The target is a DUF1643 domain-containing protein from Planococcaceae: MFQSAKELETIFLTEGVFYRLLTNNVSHFCRSVAYIRRKGSFTDGTDALFVLLNPGKSLPVDGEDAIPFLTGEVDILPILPATPDNTMFQLMRLMERMEWNHVQIINLTDLRTGKFNEYLDGQKLMRTHRDSRHSIFSIDRYPELLDIVEGTDHIIAGWGTKQEITGAAEEAYTVLSELGEVTGIPYNKQPLYYHPFPWLRTKCIKWLDDMEEQLKGATKVV

The starting design is a 63-residue minibinder: MSAKELERRFKEALAELAEDYSRISSTFTNSSDRLEARREIFREFIRGYREYRRALRRAARRR

Predicted structure:
């Protein structure tokens, strides 16, 4: 079954932690973590942590004006109700197959961009100005990362298969693999993993089928 | 030891690891060695952070 977005919105709530990062006098929209929760569920743990490339189109329900400027540490910012995006609908479809109630999403970068070239430009800009706050994999954010990963049963990588991200993917894989088994649909022998939302319906269904098969054989993170 | 002092000591230890982290690119020239250095720093962070959390729990029980 491939549930519609309208159906999924009746079952799940989405939330996120958003901020504006001021780098070299330019403001950048960011999301540090997103949450997908089954309505009416009250579990304490996280069924899965997805590690993707960058935030998508999800925004606070109250709009961009609700997004605060970062003035301190990222992990003290409030959780806001948020609108789902197509990637989140794919994750909800997997949650239905796995009977999961709660998942979290982090990314190789907190910077919200649309096109891949914009992602690359954003990474170069942050390196140029030595601003690491956008990355949960930076050493200053290791407490946040460890707290998130230790709370989850599964670590699932889906940051994509573009060769240009190999360095960032290797850095993320290196630390995540110290905390548990990193799962996902691998691309060749490098630590690259197919993204959950390849847009075409048949490819979206294949990702769901392959993930369900893999996860039903996987050992939970301890 | 108070929770405030435990936090201060942990933040000092983290700052020392961050200094080592900042030297990875100048210390190692190939990507494999740089990744291994990042892994070593992360392992030291895990050890220290878990000890810090245990110490916080011990301090809370004494009060």
């Amino acid at each position: 079954m491939f549930q519609s977005a309208k159906e999924l919105e009746t079952i799940f709530l989405t939330e996120g932690v958003f901020y504006r990062l001021l780098t070299n006098n330019v403001s950048h929209f960011c999301r540090s973590v997103a949450y997908i929760r089954r309505k009416g569920s009250f579990t304490d743990g996280t069924d899965a942590l997805f590690v993707l490339l960058n935030p998508g189109k999800s925004l606070p329900v109250d709009g961009e004006d609700a997004i605060p400027f970062l003035t301190g540490e990222v992990d003290i910012l409030p959780i806001l109700p948020a609108t789902p995006d197509n990637t989140m609908f794919q994750l909800m479809r997997l949650m239905e197959r796995m009977e999961w109630n709660h998942v979290q999403i982090i990314n190789l970068t907190d910077l919200r961009t649309g096109k891949f070239n914009e992602y690359l430009d954003g990474q170069k800009l942050m390196r140029t100005h030595r601003d690491s706050r956008h990355s949960i994999f930076s050493i200053d954010r290791y407490p946040e990362l460890l707290d998130i990963v230790e709370g989850t049963d599964h670590i699932i990588a889906g940051w994509g298969t573009k060769q240009e991200i190999t360095g960032a993917a290797e850095e993320a894989y290196t630390v995540l693999s110290e905390l548990g088994e990193v799962t996902g649909i691998p691309y060749n022998k490098q630590p690259l993993y197919y993204h959950p939302f390849p847009w075409l319906r048949t490819k979206c269904i294949k990702w769901l089928d392959d993930m369900e098969e893999q996860l039903k054989g996987a050992t939970k993170v301890v | 030891m108070s929770a405030k002092e435990l936090e201060r000591r942990f933040k000092e230890a983290l700052a020392e690891l961050a200094e080592d982290y900042s030297r990875i690119s100048s210390t190692f020239t190939n990507s494999s060695d740089r990744l291994e250095a990042r892994r070593e720093i992360f392992r030291e962070f895990i050890r220290g952070y878990r000890e810090y959390r245990r110490a916080l729990r011990r301090a809370a029980r004494r009060r």

Two binder helices face a site made of the target's loop residues Ile139 and Asp140 and its helical stretches around Tyr142 to Asp147 and Thr174 to Leu179. Below, residues numbered up to 63 are the binder's, and all higher numbers are the target's. However plausible they seem, the structures and binding effects are computed, not measured.

How is phenylalanine 10 to tyrosine expected to affect binding? It likely impairs it relative to the starting design. Phe10, in the first helix, rests against the target's Pro143. Tyrosine adds only a hydroxyl, but its placement is uncertain, so the contacts offer no firm explanation.

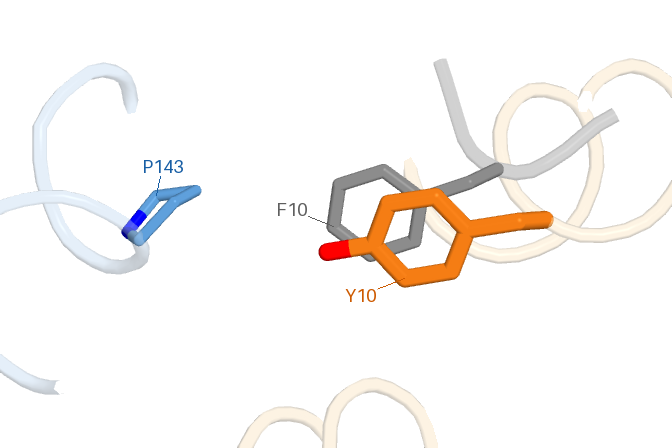
Phenylalanine 10 to tyrosine near the target's Pro143, with the old side chain gray, the new one orange and target residues blue. Dashes in these pictures mark polar contacts in a single prediction; only those that persist from model to model count as bonds in the text.

Could you say whether tyrosine 21 to phenylalanine, with arginine 34 to leucine, is favourable? Yes, in the prediction, and this variant becomes the current lead. Either ring at position 21 lies against Ile139, a nonpolar partner with no use for a hydroxyl. Position 34, in the second helix, makes no lasting contact either way. Nearby, Arg38 gains a hydrogen bond to Tyr142 and contact with Val175. Neither substitution can be credited alone.

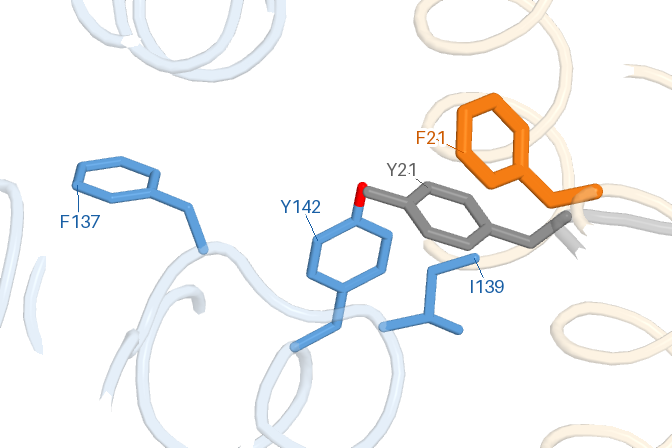
Tyrosine 21 to phenylalanine, with the target's Phe137, Ile139 and Tyr142.

What's the verdict on alanine 18 to lysine, glutamate 36 to alanine and arginine 53 to lysine together? Predicted binding improves, and all three are kept. Lys18 retains alanine's contact with Ile139 and reaches Asp140 to form a salt bridge, a plausible source of the gain. Position 36 stays off the target, while Lys53 keeps arginine's bridge to Asp147 but gives up the one to Glu150.

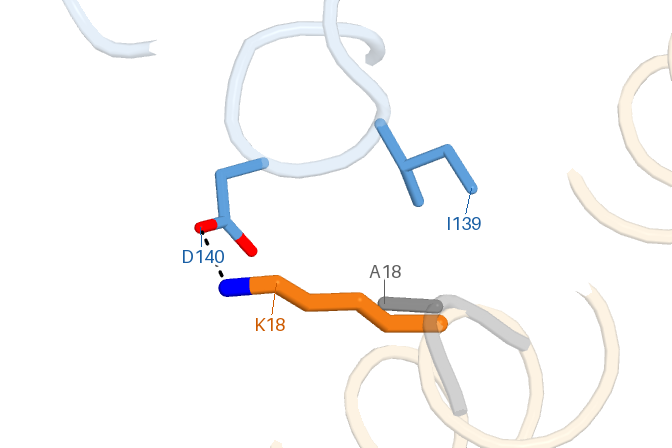
Alanine 18 to lysine, with the target's Ile139 and Asp140.

What does leucine 35 to methionine do to affinity? It lowers the predicted affinity, so leucine stays. Both side chains lie against Glu170 and Glu171 from the second helix. Methionine's extra flexibility may be a cost, but the unchanged contacts leave the cause open.

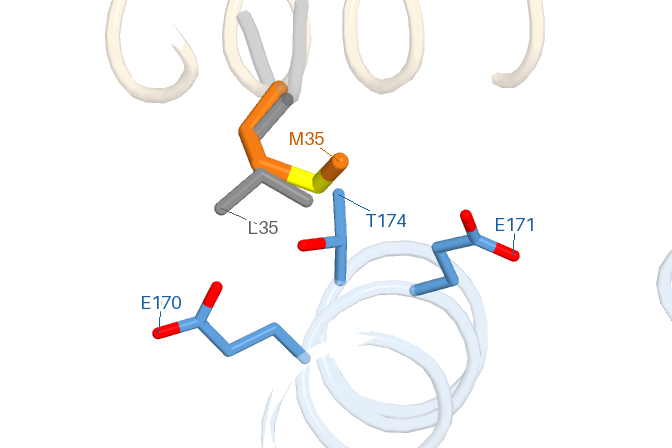
Leucine 35 to methionine, with the target's Glu170, Glu171 and Thr174.

Is leucine 17 to arginine beneficial, detrimental or neutral? It is computed to be strongly detrimental. Leu17 has no stable hold on the target, and arginine only grazes Ile139. Elsewhere, Lys11 loses a salt bridge to Glu73, Leu14 leaves Pro143, and Arg38 loses its hydrogen bond to Tyr142. A charge here may disturb how the binder's helices sit.

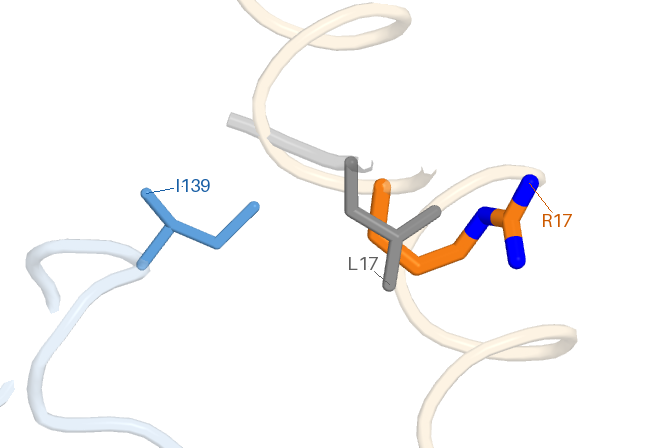
Leucine 17 to arginine, with the target's Ile139.

What binding outcome is expected from leucine 14 to phenylalanine? Binding likely improves, making this the current lead. Leucine touches Pro143, whereas the larger ring spans Ile139, Asp140 and Pro143. That broader coverage apparently outweighs the losses: Phe10 leaves Pro143, the bridge from Lys11 to Glu73 goes, and Lys18 lies less closely against Asp140, though their salt bridge survives.

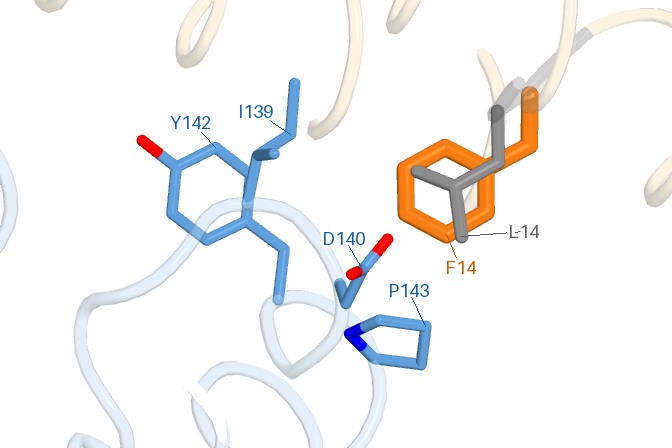
Leucine 14 to phenylalanine, with the target's Ile139, Asp140, Tyr142 and Pro143.

Would arginine 39 to leucine, with arginine 43 to glutamine, be a favourable change? No, the prediction is unfavourable, and both arginines remain. From neighbouring turns of the second helix, each forms a salt bridge with Glu178. Leu39 still touches Thr174 and Glu178, Gln43 hydrogen-bonds to Glu178, and Leu35 gains Thr174, but these neutral contacts seem a poor exchange for charge pairing.

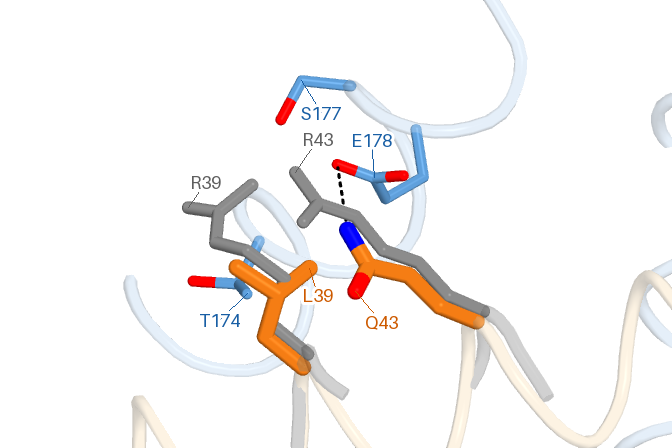
Arginine 39 to leucine and arginine 43 to glutamine, with the target's Thr174, Ser177 and Glu178.

What's the verdict on phenylalanine 10 to methionine plus phenylalanine 42 to tyrosine? Modelled binding is much weaker, and the pair is dropped. Position 10 is now off the target with either residue. Phe42 sits among Tyr142, Leu145, Val175, Glu178 and Leu179. Tyrosine keeps Tyr142 and Val175 and adds Thr174, but loses the rest, and neighbouring contacts rearrange. A hydroxyl may suit this largely nonpolar pocket poorly, though it is not tested alone.

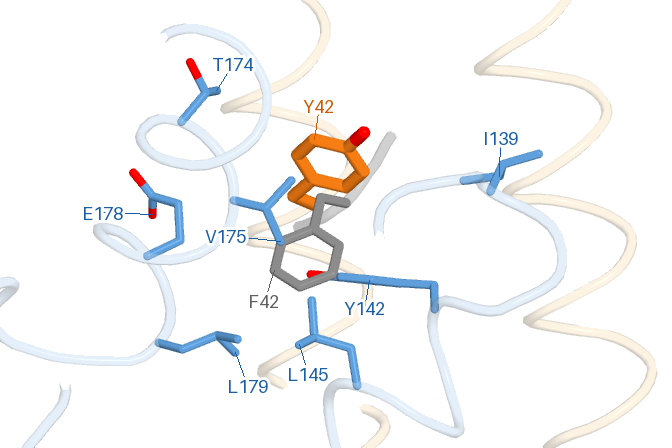
Phenylalanine 42 to tyrosine, with the target's Ile139, Tyr142, Leu145, Thr174, Val175, Glu178 and Leu179.

What do phenylalanine 21 to leucine and arginine 39 to alanine do to affinity? Together they reduce it in the model, so the current lead stands. Leu21 still meets Ile139, and Lys18 settles against Asp140 again. Alanine, however, scarcely reaches Thr174 or Glu178 and cannot form arginine's salt bridge, which makes it the likelier cause.

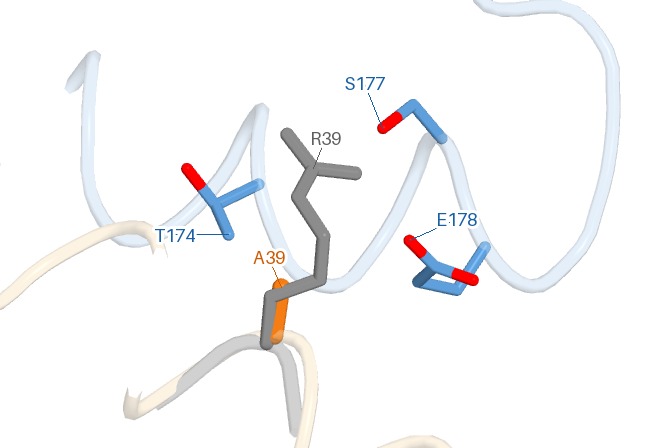
Arginine 39 to alanine, with the target's Thr174, Ser177 and Glu178.

Which label fits lysine 18 to phenylalanine, phenylalanine 21 to leucine and isoleucine 46 to methionine combined: beneficial, detrimental or neutral? The prediction is severely detrimental. Phe18 covers Ile139 and Asp140 but forfeits the salt bridge. Leu21 keeps Ile139, and Met46 keeps Leu146 and Leu179, although Phe42 loses Leu145. The missing charge pair is a reasonable suspect, but the effects cannot be separated.

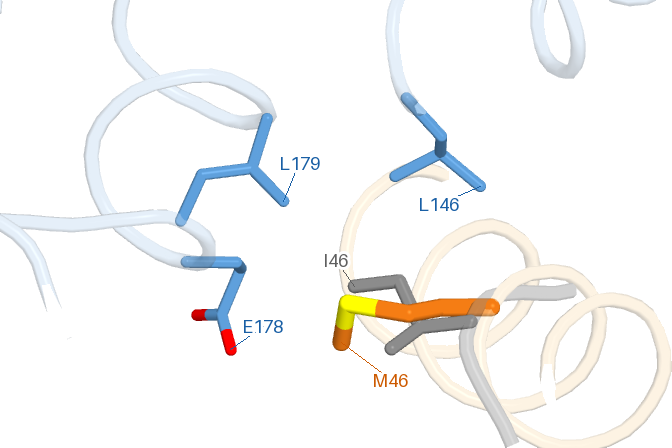
Isoleucine 46 to methionine, with the target's Leu146, Glu178 and Leu179.

How is arginine 39 to isoleucine expected to compare with the current lead? It likely binds less well. Isoleucine touches Thr174 and Glu178 and adds Val175, which Arg38 loses, but the salt bridge disappears. Because this substitution is made alone, it is the clearest sign that nonpolar contact cannot replace the charge here.

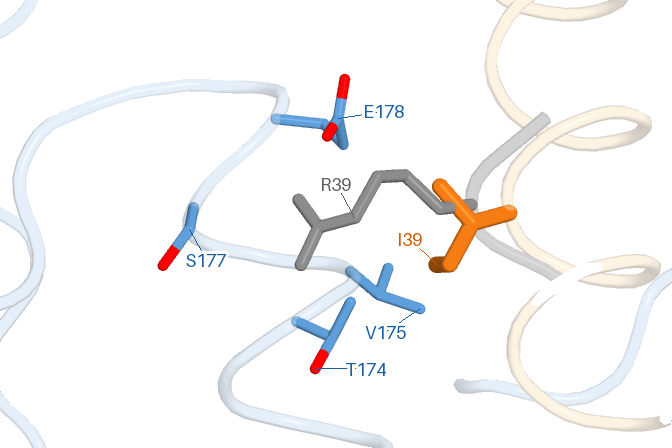
Arginine 39 to isoleucine, with the target's Thr174, Val175, Ser177 and Glu178.

Could you say whether leucine 17 to lysine, with phenylalanine 42 to leucine, helps? No, predicted binding falls sharply, and neither is kept. Lys17, like leucine in the current lead, merely brushes Ile139. Leu42 holds Tyr142, Val175 and Glu178 but loses Leu145 and Leu179, while Leu35 and Arg38 also shed contacts. The result echoes the earlier charge at position 17, though either substitution could be responsible.

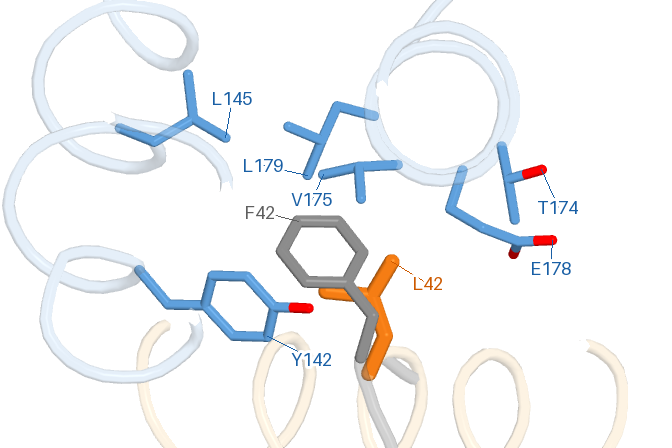
Phenylalanine 42 to leucine, with the target's Tyr142, Leu145, Thr174, Val175, Glu178 and Leu179.

What's the verdict on arginine 39 to histidine and tyrosine 49 to phenylalanine? Computed binding is far weaker, so both are discarded. Mostly uncharged, histidine offers Glu178 a hydrogen bond in place of a salt bridge. Phe49, further along the second helix, stays on Pro143 and Leu146 but lacks the hydroxyl that bonds to Asp147. Weakening both acidic anchors at once may explain the large drop.

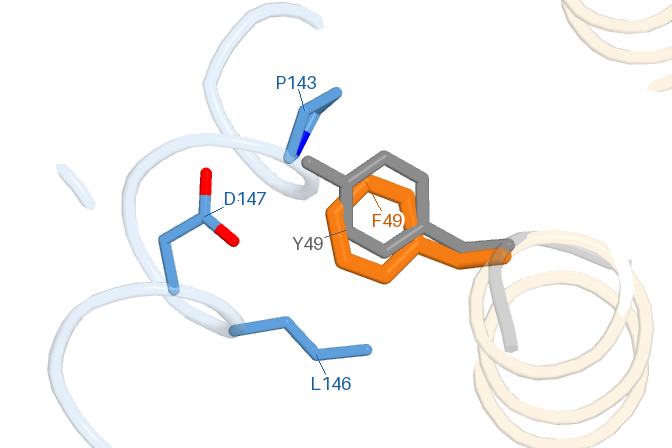
Tyrosine 49 to phenylalanine, with the target's Pro143, Leu146 and Asp147.

What does phenylalanine 42 to isoleucine do to affinity? It raises the predicted affinity, giving a new current lead. Isoleucine keeps Tyr142, Val175 and Glu178, gives up Leu145 and Leu179, and adds Thr174. Arg39 gains a hydrogen bond to Ser177, Ile46 reaches Glu178, and Leu35 moves from Glu170 and Glu171 to Thr174, while Arg38 leaves Glu171. The compact, branched side chain may let the helix seat better. Losing Leu145 and Leu179 therefore cannot alone explain the tyrosine and leucine variants.

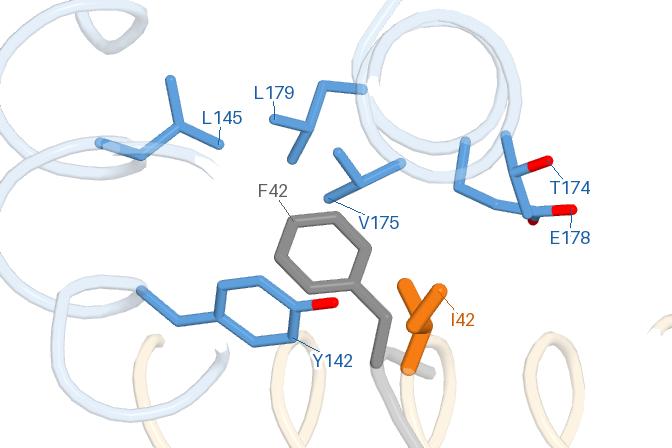
Phenylalanine 42 to isoleucine, with the target's Tyr142, Leu145, Thr174, Val175, Glu178 and Leu179.

Would you call arginine 38 to isoleucine beneficial, detrimental or neutral? It is highly detrimental in the model, so arginine stays. Arg38 has no persistent target contact in the current lead. Isoleucine reaches Thr174, but Leu35 loses that residue and Ile46 loses Leu146. The helix may shift, though these changes hardly explain so large an effect.

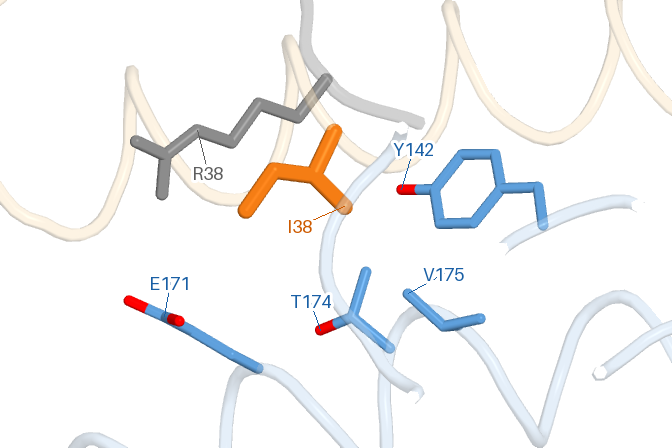
Arginine 38 to isoleucine, with the target's Tyr142, Glu171, Thr174 and Val175.

The best design overall carries Phe14, Lys18, Phe21, Leu34, Ala36, Ile42 and Lys53. Its interface is modelled with confidence, and it is predicted to bind far better than the start: MSAKELERRFKEAFAELKEDFSRISSTFTNSSDLLAARREIIREFIRGYREYKRALRRAARRR

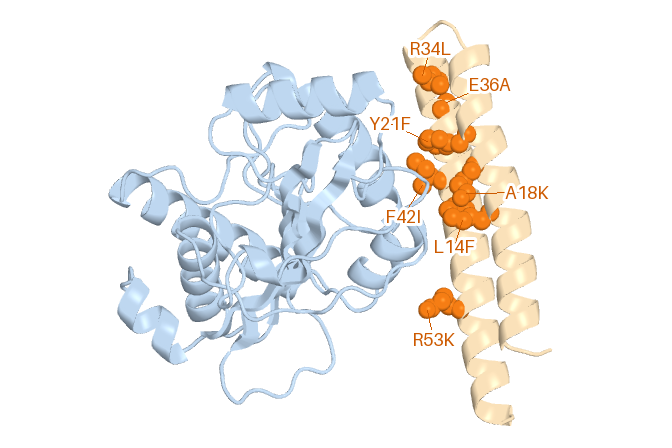
The final complex, with the target pale blue, the binder pale orange and side chains that differ from the start as orange spheres.

For this target, the predictions favor a nonpolar core edged by positive charges. On the binder's first helix, phenylalanines at 14 and 21 cover Pro143 and Ile139. On the second, Ile42 fits between Tyr142 and Val175, Phe45 and Ile46 cover the patch around Leu146, and Leu35 rests on Thr174. The target's acids are best met by Lys18 at Asp140, Arg39 and Arg43 at Glu178, and Lys53 and the Tyr49 hydroxyl at Asp147, though among these only Arg39 is tested alone.

The predictions argue against trading those polar partners for neutral or nonpolar ones, and against a positive charge at 17, tyrosine at 10, methionine at 35 or isoleucine at 38. Tyrosine and leucine at 42 are suspect but appear only in combinations. Even positions with little direct contact, such as 17 and 38, call for care.